# Changing a minibinder against a barstar domain protein

The target is a barstar (barnase inhibitor) domain-containing protein from Actinomycetes, possibly just one domain of it.

Target sequence: MIGWVESGLTARTVRGRKMHTLQGLFDEFAAALQFPLYFGENEDAFNECIAELETLPAGEGYVVTITEPDQVLADAGDEPLGWLARSLESAAEEWAQPVELGEWWDRPAVPFHVVLAGARHVIELAARRWSSAGATPVPFEQA

Starting minibinder, 71 residues: SSPPIFYIDLEALKKYLTPEEYEKVKAAFERGDVEGEALLAKKLREAAKKGDEEAARLLLILKEIFGEIDQ

Predicted starting complex, target first:
């Protein structure tokens, strides 16, 4: 432990093997990202929570790592995966804009990164599937 | 601007890791432990100090995606 420092970003991991269905995705994200108890477990509520993250430490930004990304919504079809990708991209856009209304919920612009991580076979499957769903994942070395 | 969704092929990074280190990195990523990116950053820094320009570039990208990591 000594010699390690937090990354400066709040990092959370969600596991594709737990998110074969939309309900599984809601459960896994709510647990990992600490969505509030009033989370309504629907797409609109998910969009609001991922752009607010009010229960996580305030800091320099967020990283959501998705493992087994080839399994995400595997039992739900491609349309729900497309929705998820758009939601994550929209969240990154919202976090890129500061809120400067003079209210207690004001916040600076910060990064919101999504990382699909795994062994090569997993990543190759995920890249094809997420791309077919309308996402544009890029290798991290091209960031 | 919002960045795209990234992917990390952990096997592409094996050249910087012993088999034992690779398994530690993989397990740490799977459980959401900052140890994974921290160990990877350490190994990339060691390679960069020896003149590996790709390692130096990957280290900068890793820091951009996951934030500053101190060893």
């Amino acid at each position: 432990m000594i010699g390690w420092v937090e990354s400066g970003l709040t990092a959370r991991t969600v596991r594709g093997r737990k998110m074969h269905t939309l309900q599984g995705l809601f459960d896994e994200f709510a647990a990992a990202l600490q969505f509030p108890l009033y989370f309504g477990e629907n797409e609109d509520a998910f969009n609001e929570c991922i752009a607010e993250l009010e229960t996580l430490p305030a800091g320099e930004g967020y990283v959501v790592t998705i493992t087994e990304p080839d399994q995400v919504l595997a039992d739900a079809g491609d349309e729900p995966l497309g929705w998820l990708a758009r939601s994550l991209e929209s969240a990154a856009e919202e976090w890129a804009q500061p809120v400067e209304l003079g209210e207690w919920w004001d916040r600076p612009a910060v990064p919101f990164h999504v990382v699909l991580a795994g062994a090569r076979h997993v990543i190759e499957l995920a890249a094809r599937r997420w791309s077919s769903a309308g996402a544009t994942p890029v290798p991290f070395e091209q960031a | 601007s919002s960045p795209p969704i990234f992917y990390i092929d952990l096997e592409a990074l094996k050249k910087y890791l012993t088999p034992e280190e690779y398994e530690k990195v993989k397990a740490a990523f799977e459980r959401g432990d900052v140890e994974g990116e921290a160990l990877l950053a350490k190994k990339l820094r060691e390679a960069a100090k020896k003149g590996d320009e790709e390692a130096a570039r990957l280290l900068l990208i890793l820091k951009e995606i996951f934030g500053e990591i101190d060893q």

At the site, the binder's strand, I5 to D9, makes backbone hydrogen bonds with two stretches of the target: the strand from V114 to G118 and the loop around V138 and F140. The binder's fourth helix lies against target H113, V115, F140 and E141, while its first helix meets target A119 and R120.

All structures and binding effects here are computed, not measured. Each mutant is compared with the template, meaning the best design so far, and every change is made in the binder.

## I5->Y

Q: Binder I5, in the strand, rests against target A85, E89, V114, L116, W130 and P137. What happens to predicted binding with I5->Y?

A: It falls sharply, so the template stays. Tyrosine reaches target L88 and A135 and hydrogen-bonds to the A85 backbone, but loses E89 and L116. This largely hydrophobic pocket probably suits a compact aliphatic group better than a long ring with a polar tip.

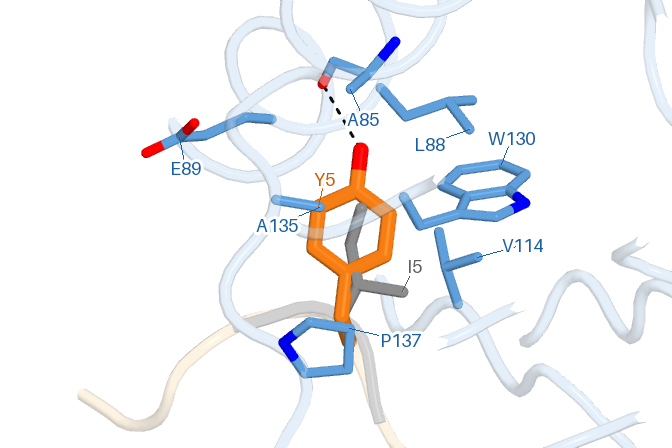
I5->Y, with the old side chain gray, the new one orange and target residues, including A85, L88 and W130, blue. In every panel, a dashed line is a polar contact in that particular model; the text counts only contacts that most of the models share.

## P4->T

Q: Binder P4, in the loop before the strand, touches target V138. Does P4->T improve predicted binding?

A: Yes, and this mutant becomes the template. Threonine contacts target E89 and A92 and forms a backbone hydrogen bond with V114. Proline has a constrained backbone and no amide hydrogen, so replacing it plausibly lets the strand pairing extend.

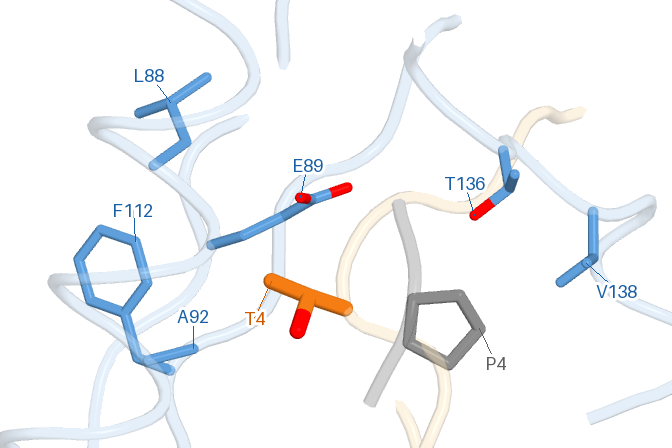
P4->T, with target E89, A92, F112 and V138.

## F66->M

Q: Binder F66, in the fourth helix, sits against target V63 and V115. Does F66->M favour modelled binding or disfavour it?

A: It strongly disfavours it, and F66 stays. Methionine finds no lasting contact, and the binder shifts on the target. A broad, rigid ring may hold the helix against these strand valines in a way that a flexible chain cannot.

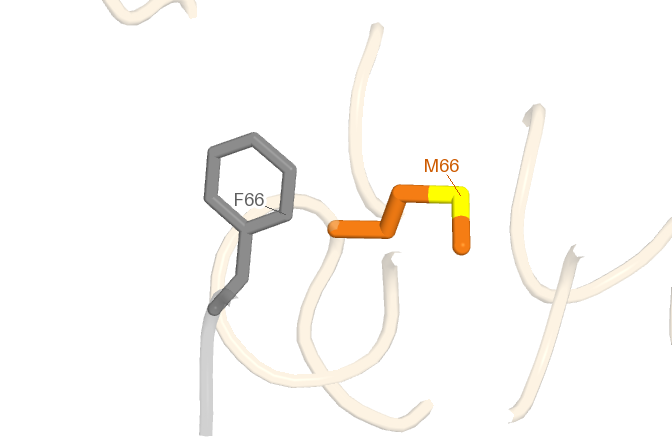
F66->M, with the old binder laid onto the new pose and no target residue near enough to draw.

## E11->F

Q: Binder E11, in the first helix, touches target A119 and R120 and hydrogen-bonds to the R120 backbone. Is E11->F predicted to strengthen or weaken binding?

A: To weaken it greatly, so E11 is kept. The mutant's placement is too uncertain for its contacts to be described. One possible reason for the loss is that a bulky nonpolar ring is a poor substitute for an acid beside arginine.

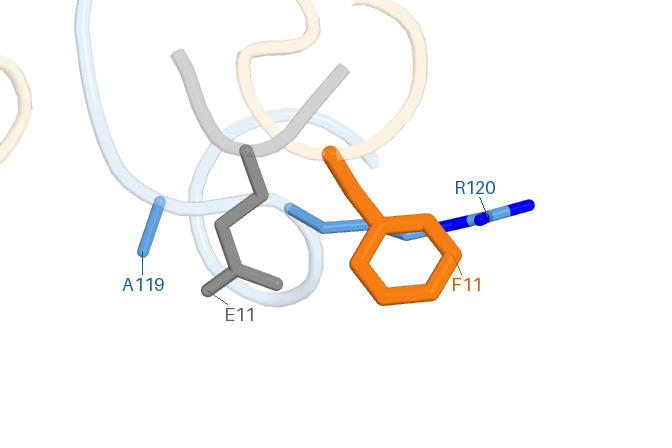
E11->F, with target A119 and R120.

## R57->K

Q: Binder R57, in the fourth helix, hydrogen-bonds to the backbone of target E141. Is R57->K neutral for predicted binding?

A: No, it is detrimental and is dropped. Lysine keeps the charge but only grazes target E141. The missing hydrogen bond suggests that arginine's reach and its guanidinium group matter beyond charge alone.

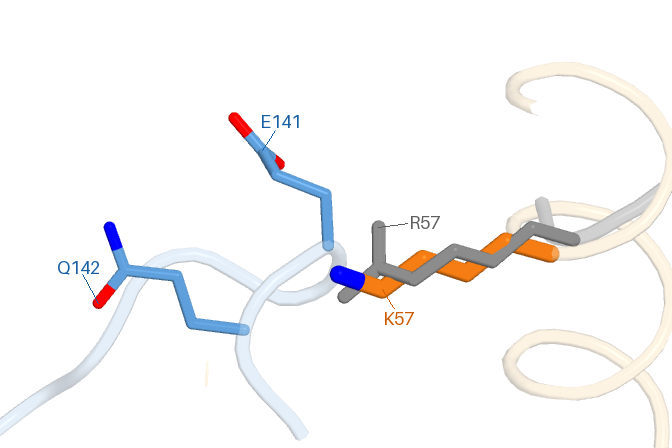
R57->K, with target E141 and Q142.

## I61->A

Q: Binder I61, in the fourth helix, leans on target F140 and E141. Is modelled binding tighter or looser after I61->A?

A: Tighter, and the change joins P4->T in the template. Alanine keeps both contacts. Binder E64 now reaches target A143, and binder F66 gains a backbone hydrogen bond with target L9, though some contacts around target R120, I123 and A127 disappear. The smaller side chain may let the helix settle more favourably.

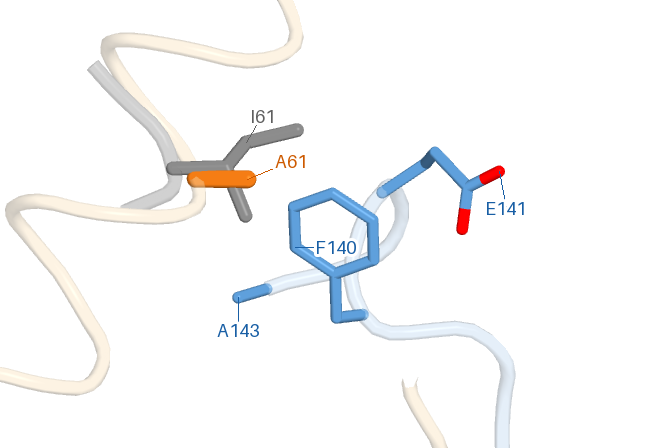
I61->A, with target F140, E141 and A143.

## F6->V

Q: Binder F6, in the strand, touches target H113, V138, F140 and A143, and its backbone pairs with V114 and L116. What happens to predicted binding with F6->V?

A: It stays about level, and the template keeps F6. Valine preserves the backbone pairing and contacts target V115 and F140. The pairing seems to matter more than the ring, and valine is well suited to strands.

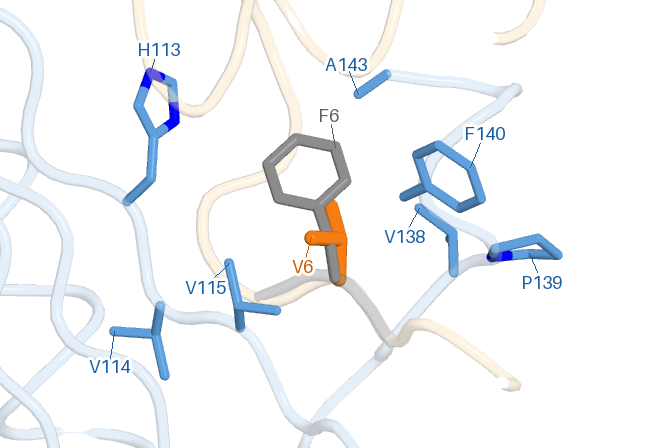
F6->V, with target H113, V114, V115 and F140.

## Y7->V and D9->M

Q: In the binder's strand, Y7 touches target L116, I123 and P137 to P139, while binder D9 forms a salt bridge with target R120 and hydrogen-bonds to its backbone. Do Y7->V and D9->M improve predicted binding?

A: No, the pair is roughly neutral and is not kept. Valine retains the backbone bonds to target V138 and F140 and still touches L116 and I123. Methionine gives up the polar bonds and lies against target R120 and I123. Gains and losses may cancel, but the separate effects are unknown.

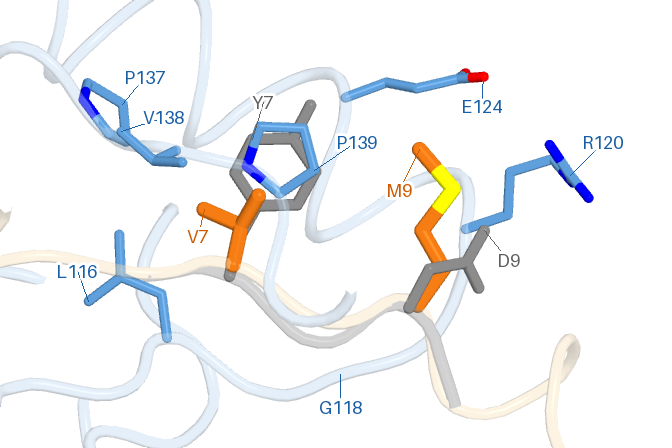
Y7->V and D9->M, with target L116, R120 and P137 to P139.

## L58->I and L60->K

Q: In the binder's fourth helix, L58 contacts target F140 and E141, while binder L60 has no consistent target partner. Do L58->I and L60->K favour modelled binding or disfavour it?

A: They favour it, and both enter the template. Isoleucine only brushes target F140 and E141, as lysine does A143. Elsewhere, binder I8 and L10 gain target A117 and binder E30 gains target T67, while some packing on target V115, L116 and R120 is lost. These contacts do not clearly explain the gain, and neither change can be credited alone.

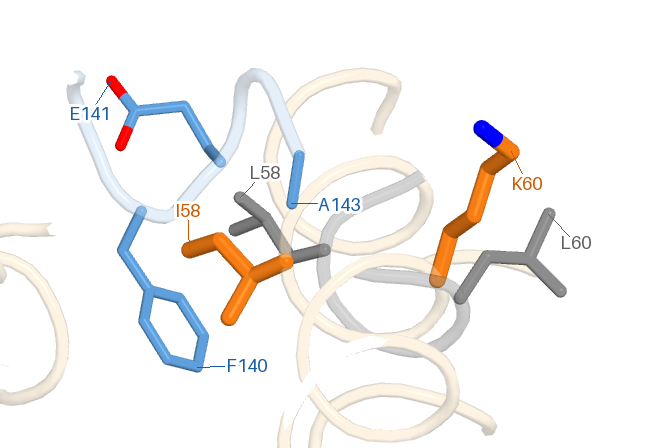
L58->I and L60->K, with target F140, E141 and A143.

## E68->S

Q: Binder E68, in the tail after the fourth helix, hydrogen-bonds through its backbone to target S7. Is E68->S predicted to strengthen or weaken binding?

A: Neither; predicted binding is about the same, and the template stands. Serine makes only faint contact with target G3, V5 and G8, suggesting that the original bond contributes little.

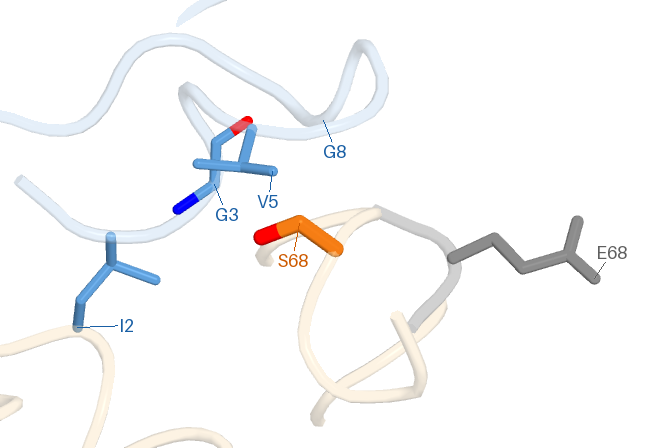
E68->S, with the old binder laid onto the new pose beside target I2, G3, V5 and G8.

## D9->N

Q: Binder D9, at the end of the strand, engages both the charge and the backbone of target R120. Is D9->N neutral for predicted binding?

A: Yes, roughly, so D9 stays. Asparagine loses the salt bridge but still touches target R120 and bonds to its backbone. The negative charge appears dispensable.

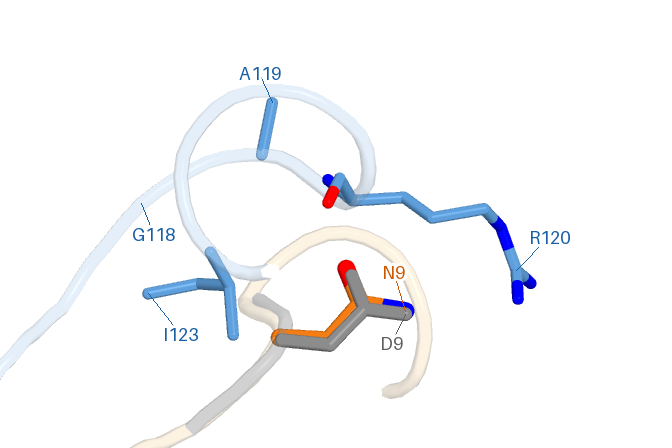
D9->N, with target G118, A119, R120 and I123.

## E68->G

Q: Binder E68 links the tail's backbone to target S7. Is modelled binding tighter or looser after E68->G?

A: Neither, really, and the template is unchanged. Glycine just skims target S7 and G8. As with serine, the result implies that the glutamate side chain does little at this edge of the site.

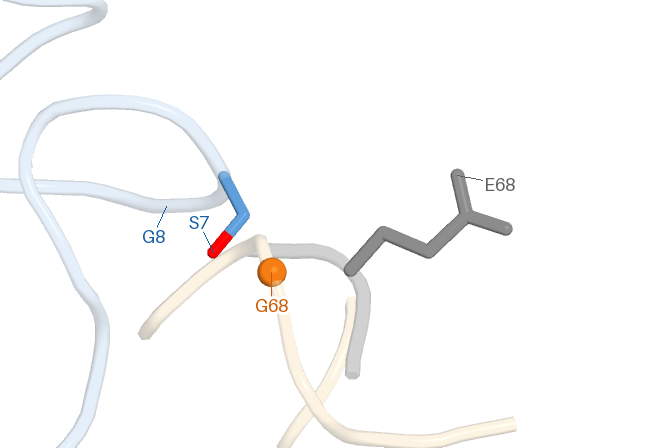
E68->G, with target S7 and G8.

## D9->N and G67->P

Q: Binder D9 pairs with target R120, and binder G67, just past the fourth helix, lightly touches target G8 and L9. What happens to predicted binding with D9->N and G67->P?

A: It decreases, and both are dropped. Asparagine keeps the bond to the target R120 backbone, and proline grazes target L9. Binder I65 loses its hydrogen bond to target H113, and binder F66 trades packing on target A11 and V115 for L9. Since D9->N alone is neutral, proline is the likelier cause, perhaps by distorting the helix exit.

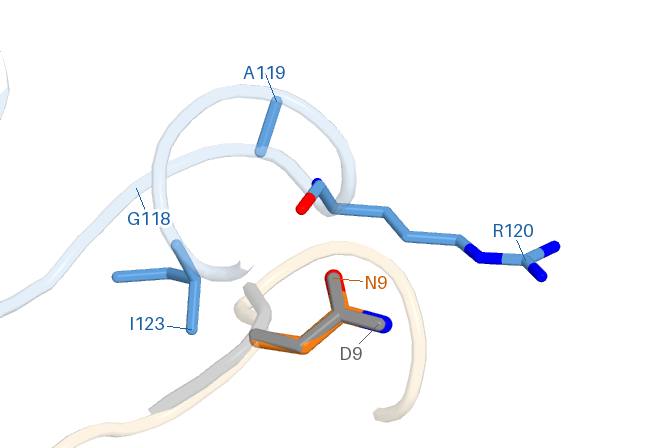
D9->N in this double mutant, with target G118, A119, R120 and I123.

## I5->E and A38->I

Q: Binder I5 sits among target A85, V114, L116, W130 and P137, while binder A38, in the third helix, has no regular target contact. Do I5->E and A38->I improve predicted binding?

A: No, they make it far worse, and neither is kept. Glutamate loses target A85, L116 and W130 and lies near the like charge of E89. Binder I38 finds no stable partner. An acid in a hydrophobic pocket is the probable problem, although the two changes are not tested separately.

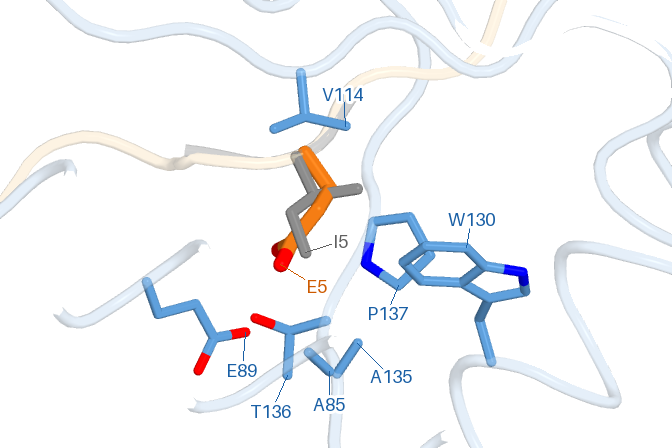
I5->E, with target E89, V114, W130 and P137.

## V34->I

Q: Binder V34, in the third helix, makes no persistent contact with the target. Does V34->I favour modelled binding or disfavour it?

A: Neither, it seems, so V34 remains. Isoleucine also lacks a steady partner, and its extra carbon presumably adds little to the interface.

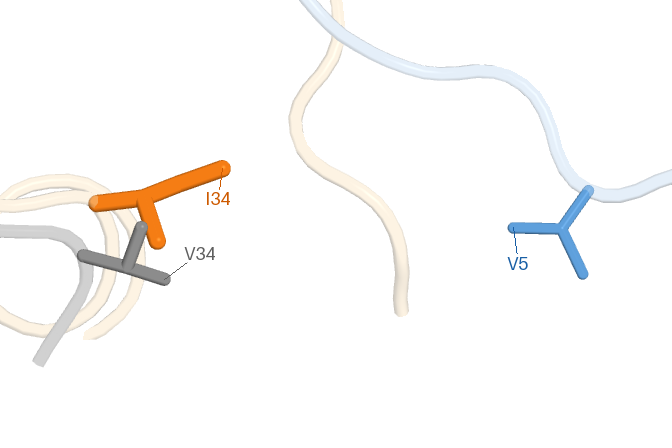
V34->I, with target V5.

## D9->N and V34->I

Q: Binder D9 bonds to target R120, while binder V34 has no settled target contact. Are D9->N and V34->I together predicted to strengthen or weaken binding?

A: Neither; the prediction hardly moves, and the template stays. Asparagine again holds the target R120 backbone, and isoleucine now touches target G3. Two individually neutral changes show no sign of cooperating.

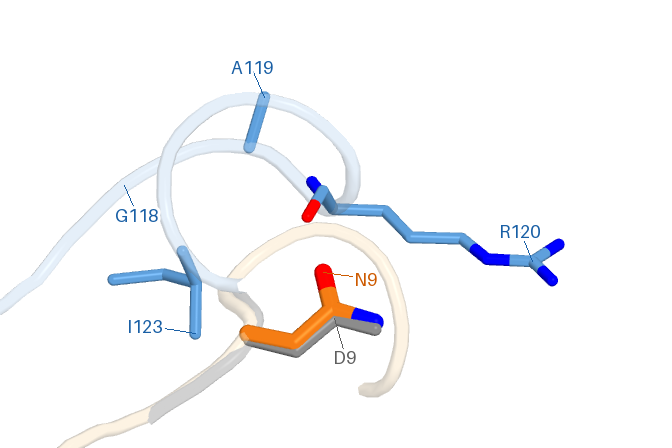
D9->N in this combination, with target G118, A119, R120 and I123.

## V34->I and E68->G

Q: Binder V34 lacks a regular target partner, and the backbone of binder E68 bonds to target S7. Is V34->I with E68->G neutral for predicted binding?

A: Yes, about neutral, and neither is adopted. Isoleucine touches target E6, and glycine brushes target W4, V5 and S7. Target W4 exchanges binder F66 and I69 for binder A38, A41 and K63. This end of the target seems to accept several arrangements about equally.

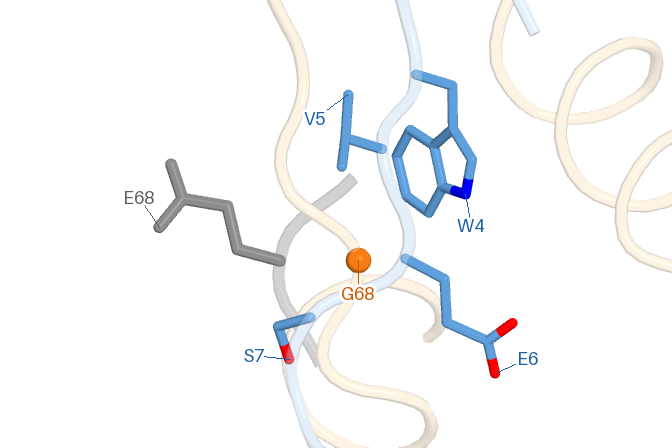
E68->G in this combination, with target W4, V5, E6 and S7.

## The design with P4->T, L58->I, L60->K and I61->A

The best design overall carries these four changes. Its predicted binding is far better than that of the starting design, and its interface is modelled with confidence.

Final sequence: SSPTIFYIDLEALKKYLTPEEYEKVKAAFERGDVEGEALLAKKLREAAKKGDEEAARILKALKEIFGEIDQ

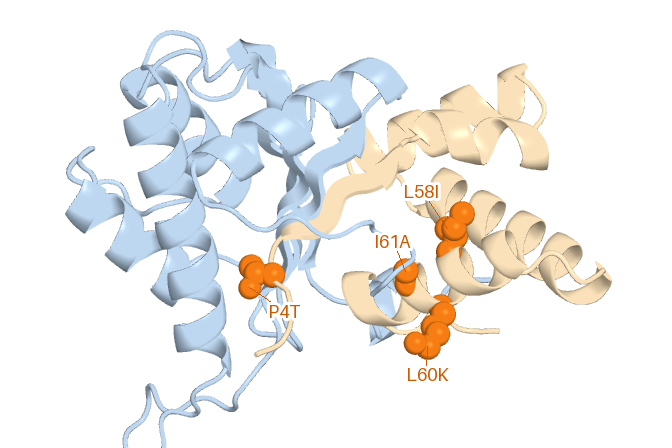
The whole final complex, with the target pale blue, the binder pale orange and side chains that differ from the start as orange spheres.

## What this target wants from a binder

The predictions favour a binder strand whose backbone pairs with target V114 to G118 on one side and V138 and F140 on the other. Threonine in place of proline at binder position 4 appears to extend that pairing. Two hydrophobic anchors look important: isoleucine at binder position 5, in the pocket by target W130, and phenylalanine at binder position 66, over target V63 and V115.

Near target F140 and E141, the predictions prefer a small alanine at binder position 61 and arginine at 57, with I58 and K60 favoured as a pair. Beside target R120, binder position 11 does much better with glutamate than phenylalanine, while position 9 needs no charge. Binder positions 6, 34 and 68 tolerate the replacements tried, as does 7 when changed along with 9.

The predictions argue against a large ring or, probably, an acid at binder position 5, phenylalanine at 11, lysine at 57, methionine at 66 and, most likely, proline at 67.